The target is the probable nuclear hormone receptor HR3, with this sequence: MTQIEIIPCKVCGDKSSGVHYGVITCEGCKGFFRRSQSSVVNYQCPRNKQCVVDRVNRNRCQYCRLQKCLKLGMSRDGE

The starting design is an 80-residue minibinder: PSFLEGVLRLIDAHEGAKSVDGLAQDINNFAERFGDQVSSVEEEDRAYLQANDLEDVIDKSDDPEEARRRVRRLAEALLQ

The site is rich in positive charge, with Arg34, Arg35 and Arg65 on the target's helices and Arg47, Arg55, Arg58 and Arg60 in its loops. The binder faces it with helices 2 and 3. All structures and outcomes here come from computation rather than experiment. Each mutant is made from, and compared with, the best design so far, called the incumbent.

What happens with Y48F/E55D, a conservative pair on helix 3? The mutant ranks far worse. Originally, binder Tyr48 rests against target Asn59 and Arg60, while Glu55 touches target Gly28 and forms salt bridges with Arg35, Arg58 and Arg65. The shorter aspartate may not reach those arginines, but the mutant cannot be placed reliably, and the missing hydroxyl could also matter.

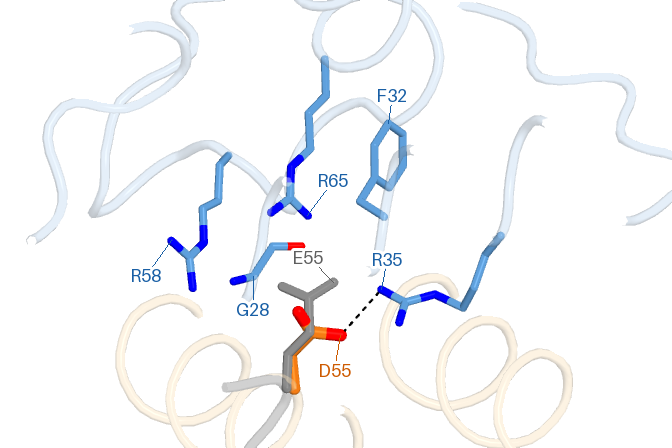
E55D, with the old side chain gray, the new one orange, and target residues including Arg35, Arg58 and Arg65 blue. In every panel, a dashed line is a polar contact in that particular model; the text counts only contacts that most of the models share.

How does D45Y, on the same helix, fare? Predicted affinity decreases sharply. Binder Asp45 lies against target Val56, where a bulky ring may not fit, though there is no trustworthy model to confirm this.

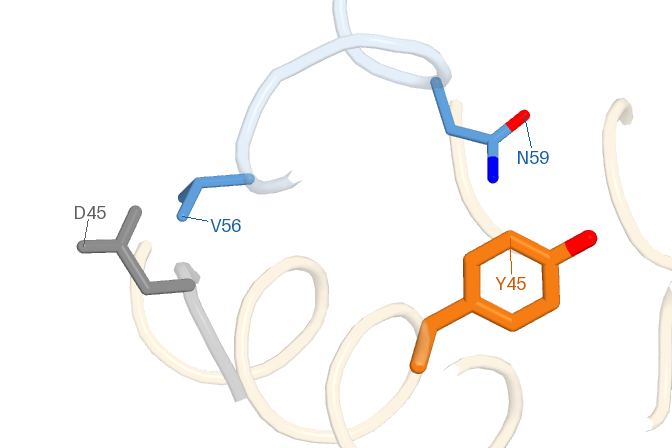
D45Y laid onto the incumbent's pose, near target Val56 and Asn59.

What if A51V/E55F makes helix 3 more hydrophobic? This is expected to hurt badly. Binder Ala51 only grazes target Asn59, whereas replacing binder Glu55 removes the charge behind its salt bridges. That loss is a plausible cause, but the mutations are not separated.

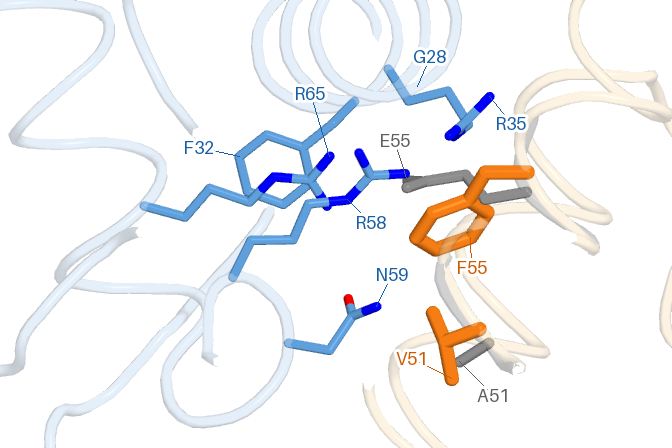
A51V/E55F on the incumbent's pose, with target Arg35, Arg58, Asn59 and Arg65.

Where does N29E/E55A, which moves an acid to helix 2, rank? Much lower. Binder Asn29 hydrogen-bonds to target Gln62, and mutating it may compound the loss of Glu55. Net charge is unchanged, suggesting that the placement of charge matters.

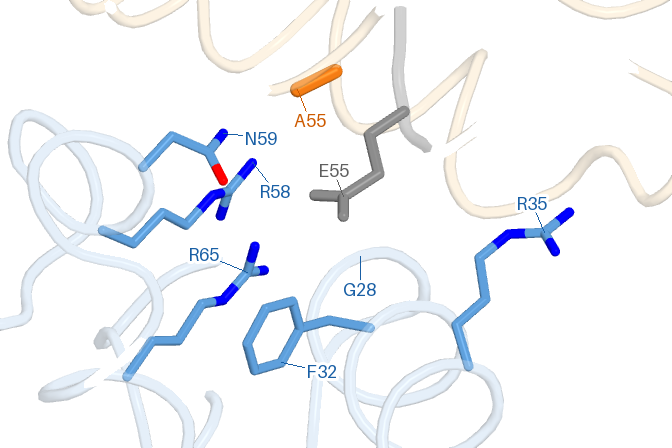
E55A beside target Gly28, Arg35, Arg58 and Arg65.

What does E55Q do alone? It ranks far worse, and no dependable complex emerges. Glutamine keeps roughly the size of binder Glu55 and can hydrogen-bond, but it is neutral. The target's arginines therefore appear to need the negative charge itself.

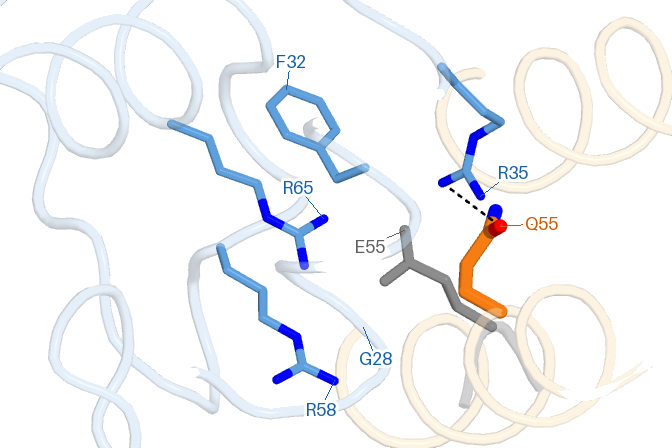
E55Q among target Phe32, Arg35, Arg58 and Arg65.

Is N52W, a turn away, expected to help or hurt? It is expected to hurt greatly. Binder Asn52 hydrogen-bonds to the target's Arg55 backbone, Arg58 and Asn59. Tryptophan probably cannot reproduce this compact polar network.

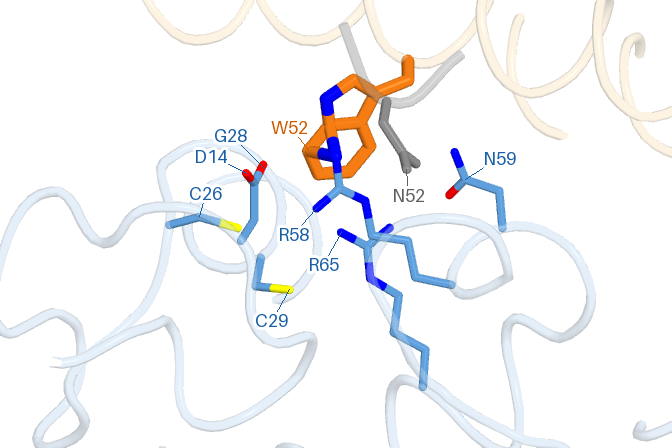
N52W with target Asp14, Arg58, Asn59 and Arg65.

How about E55V/K60H, both on helix 3? Predicted affinity decreases steeply. Binder Lys60 lies against target Glu27, a contact histidine might alter, but losing the acid at binder position 55 could suffice as an explanation.

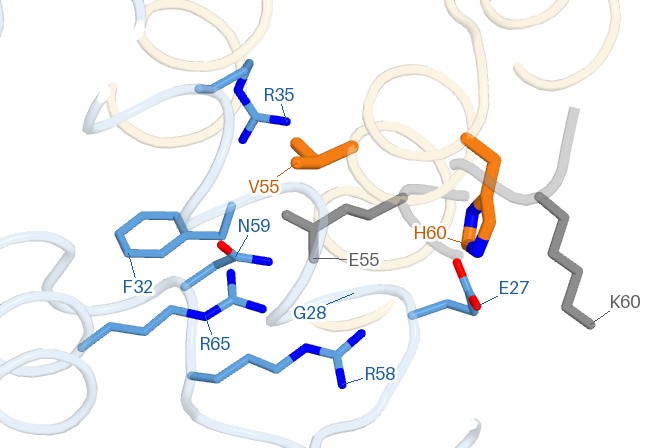
E55V/K60H near target Glu27, Arg35, Arg58 and Arg65.

What if the pairing is N28Q/E55V? This mutant also ranks far lower. On helix 2, binder Asn28 only skims target Phe32, Arg35, Asn59, Gln62 and Arg65. Lengthening it evidently does not make up for the missing Glu55 salt bridges.

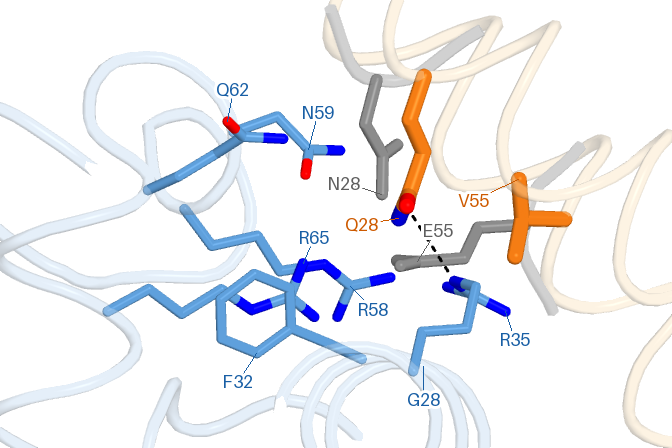
N28Q/E55V with target Phe32, Arg35, Arg58 and Gln62.

What comes of N28L/D36V, which makes helix 2 more hydrophobic? It ranks better and becomes the incumbent. Binder Leu28 keeps the same faint contacts, while position 36 trades a salt bridge with target Arg47 for contact with Pro46. Binder Asp59 also stops touching target Glu27. Valine plausibly suits proline's nonpolar ring, but either mutation could be responsible.

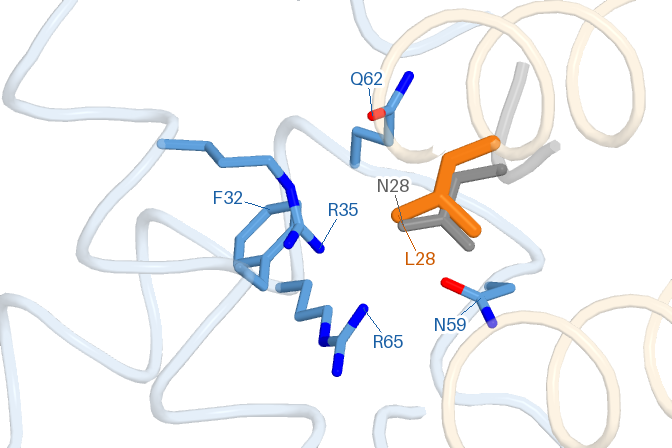
N28L beside target Phe32, Arg35, Asn59, Gln62 and Arg65.

How does this incumbent respond to D45T? The mutant ranks much worse, with no reliable placement. Binder Asp45 has no persistent target partner in this incumbent, so the contacts do not explain the result.

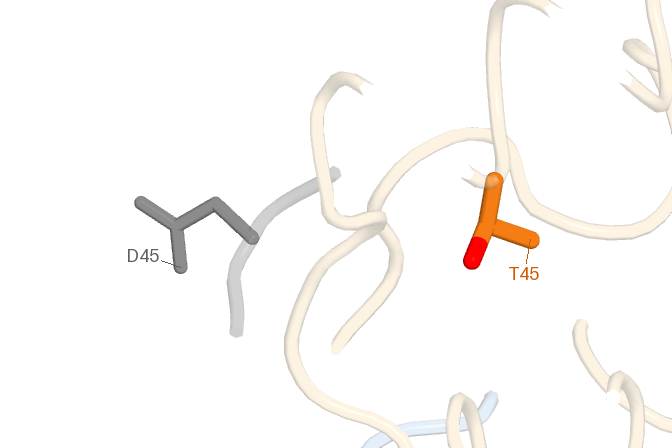
D45T on the incumbent's pose, with no target residue close enough to draw.

What follows from L28N/E32Q on helix 2? Predicted affinity decreases greatly. Binder position 28 reverts to asparagine, while Glu32, which hydrogen-bonds to the backbone of target Gln62, loses its charge. Either the lost leucine or an altered hydrogen bond might account for this.

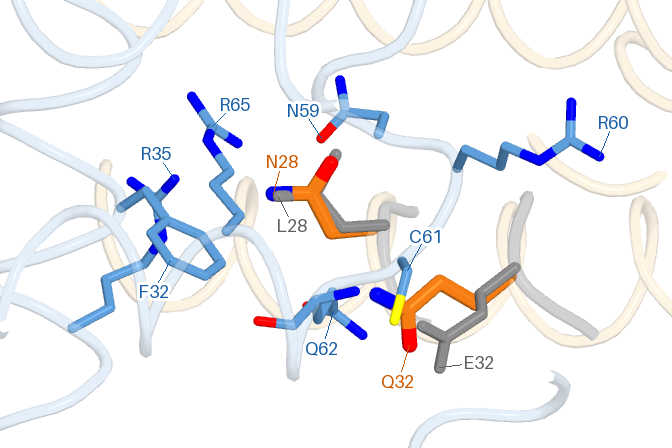
L28N/E32Q on the incumbent's pose, near target Phe32, Asn59 and Gln62.

Where does A24K/E55D land? It ranks far lower. Binder Ala24, on helix 2, sits against target Arg35, where lysine would add bulk and like charge. Shortening binder Glu55 is again a suspect too.

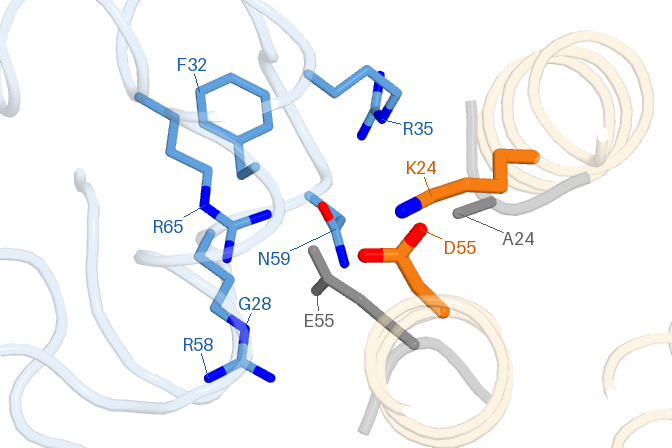
A24K/E55D with target Arg35, Arg58 and Arg65.

What about D21Y/N52T, spanning both contact helices? The pair is expected to hurt severely. Binder Asp21 forms a salt bridge with target Arg34 and touches Arg35. Tyrosine removes that charge, and threonine may disrupt the hydrogen bonds of binder Asn52.

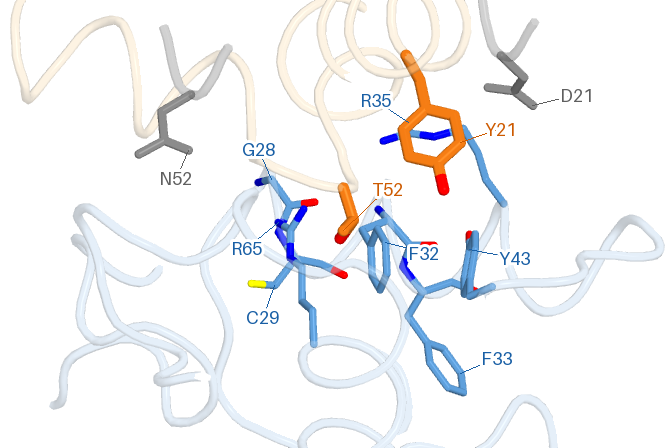
D21Y/N52T on the incumbent's pose, with target Phe32, Arg35, Tyr43 and Arg65.

And D21F by itself? It ranks far worse. The mutant's binding geometry is uncertain, but phenylalanine cannot form the salt bridge to target Arg34, which suggests that an acid suits this position.

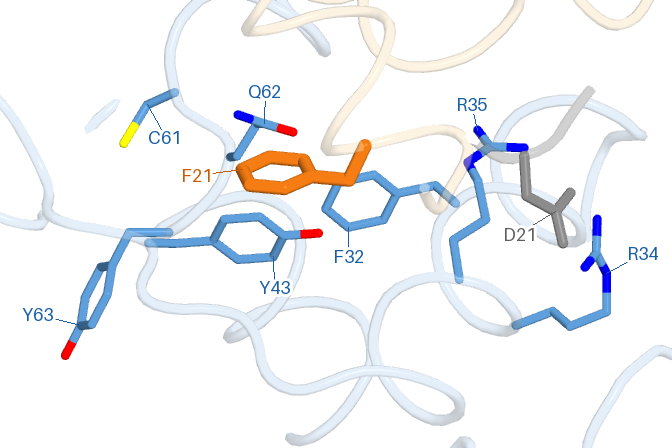
D21F on the incumbent's pose, near target Phe32, Arg34 and Arg35.

What is the effect of D63S, in a binder loop? Predicted affinity increases, and the mutation joins the incumbent. Neither aspartate nor serine touches the target consistently, so the contacts offer no explanation.

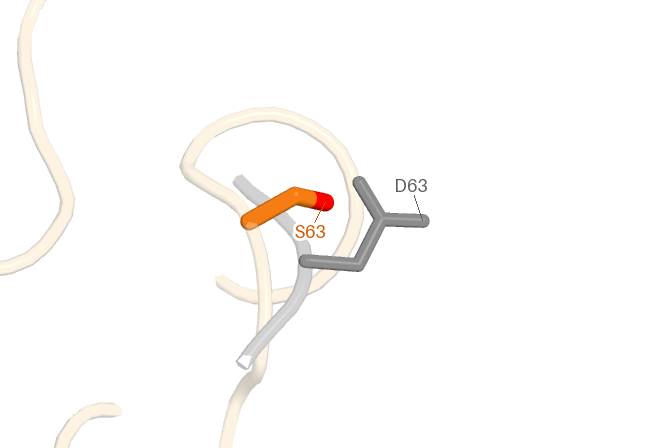
D63S, with the previous binder laid onto the new pose and no target residue close enough to draw.

How does D45T/L49R on helix 3 compare? It ranks higher, and both mutations carry forward. In the design it replaces, binder Asp45 and Leu49 both contact target Val56. Thr45 now only brushes that valine, while Arg49 stays against it despite the like charge of nearby target Arg55.

Elsewhere, binder Leu28 settles against target Asn59, and binder Asn52 exchanges a hydrogen bond to target Arg58 for one to the Val56 backbone. These adjustments may contribute. Since D45T alone ranks much worse in an earlier incumbent, its effect seems to depend on context, perhaps on binder Arg49 or Ser63.

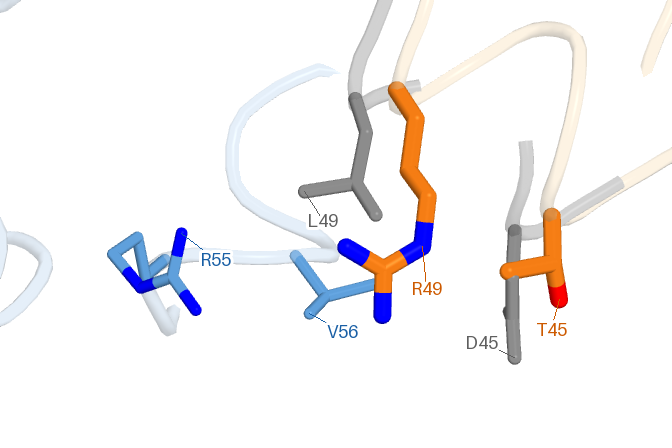
D45T/L49R beside target Arg55 and Val56.

How does L28Y/D56L, with one mutation on each contact helix, fare? Predicted affinity decreases sharply, and the mutant cannot be positioned with confidence. Binder Leu28 rests against target Asn59, where tyrosine may be too large. Binder Asp56 sits near the like charge of target Asp14 but forms a salt bridge with target Arg58, so leucine might sacrifice more attraction than it relieves repulsion. Either mutation could be the cause.

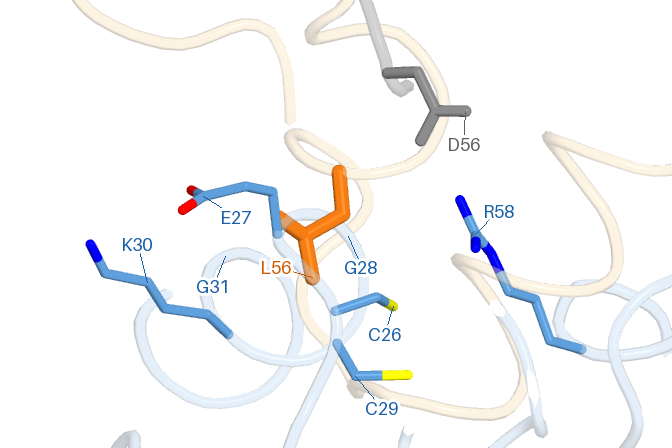
D56L on the incumbent's pose, near target Glu27, Gly28 and Arg58.

What does E32M do on helix 2? The ranking is about the same, so the incumbent stays. Binder Glu32 touches target Pro46 and hydrogen-bonds to Gln62. Methionine lies against target Pro46, Arg60 and Cys61, while binder Asn29 also loses its hydrogen bond to target Gln62. The added packing may offset the lost polar contacts.

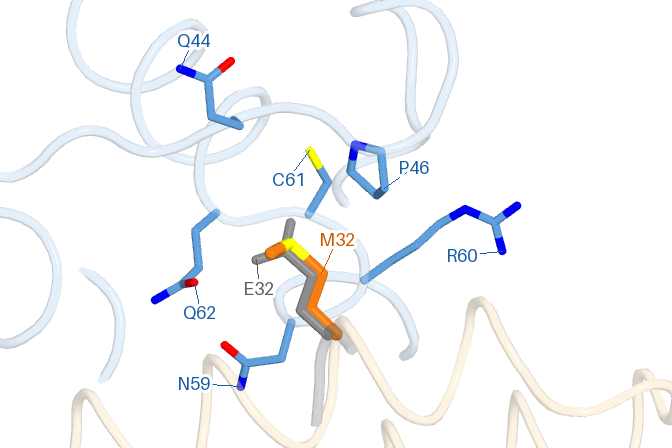
E32M with target Pro46, Arg60, Cys61 and Gln62.

The best design overall carries N28L/D36V/D45T/L49R/D63S, ranks far better than the start and has a confidently predicted interface. Its sequence is: PSFLEGVLRLIDAHEGAKSVDGLAQDILNFAERFGVQVSSVEEETRAYRQANDLEDVIDKSDSPEEARRRVRRLAEALLQ

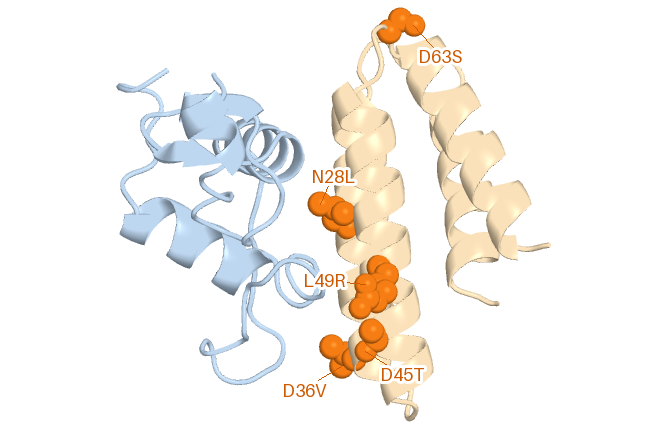
The final complex, with the target pale blue, the binder pale orange and the side chains that differ from the start as orange spheres.

What, then, does this target want from a binder? The predictions favor acids placed to meet its arginines. The clearest case is binder Glu55, which bridges target Arg35, Arg58 and Arg65: every mutant that replaces it ranks far worse, even glutamine alone. Binder Asp21 pairs with target Arg34, and binder Glu44, Asp56 and Asp59 add further salt bridges, though none of those three is tested alone. At binder position 52, the predictions favor a compact asparagine that hydrogen-bonds to the target's loop.

Around this polar center, the best design sets binder Tyr48 against target Asn59 and Arg60, and uses medium-sized nonpolar side chains at binder positions 28 and 36, which are favored as a pair. Binder Thr45 and Arg49 are likewise supported only together, while position 32 accepts glutamate or methionine, and Ser63 is expected to help without any lasting contact. The predictions argue against neutralizing binder Glu55, probably against shortening it, and against bulky aromatic rings at binder positions 21, 45 and 52.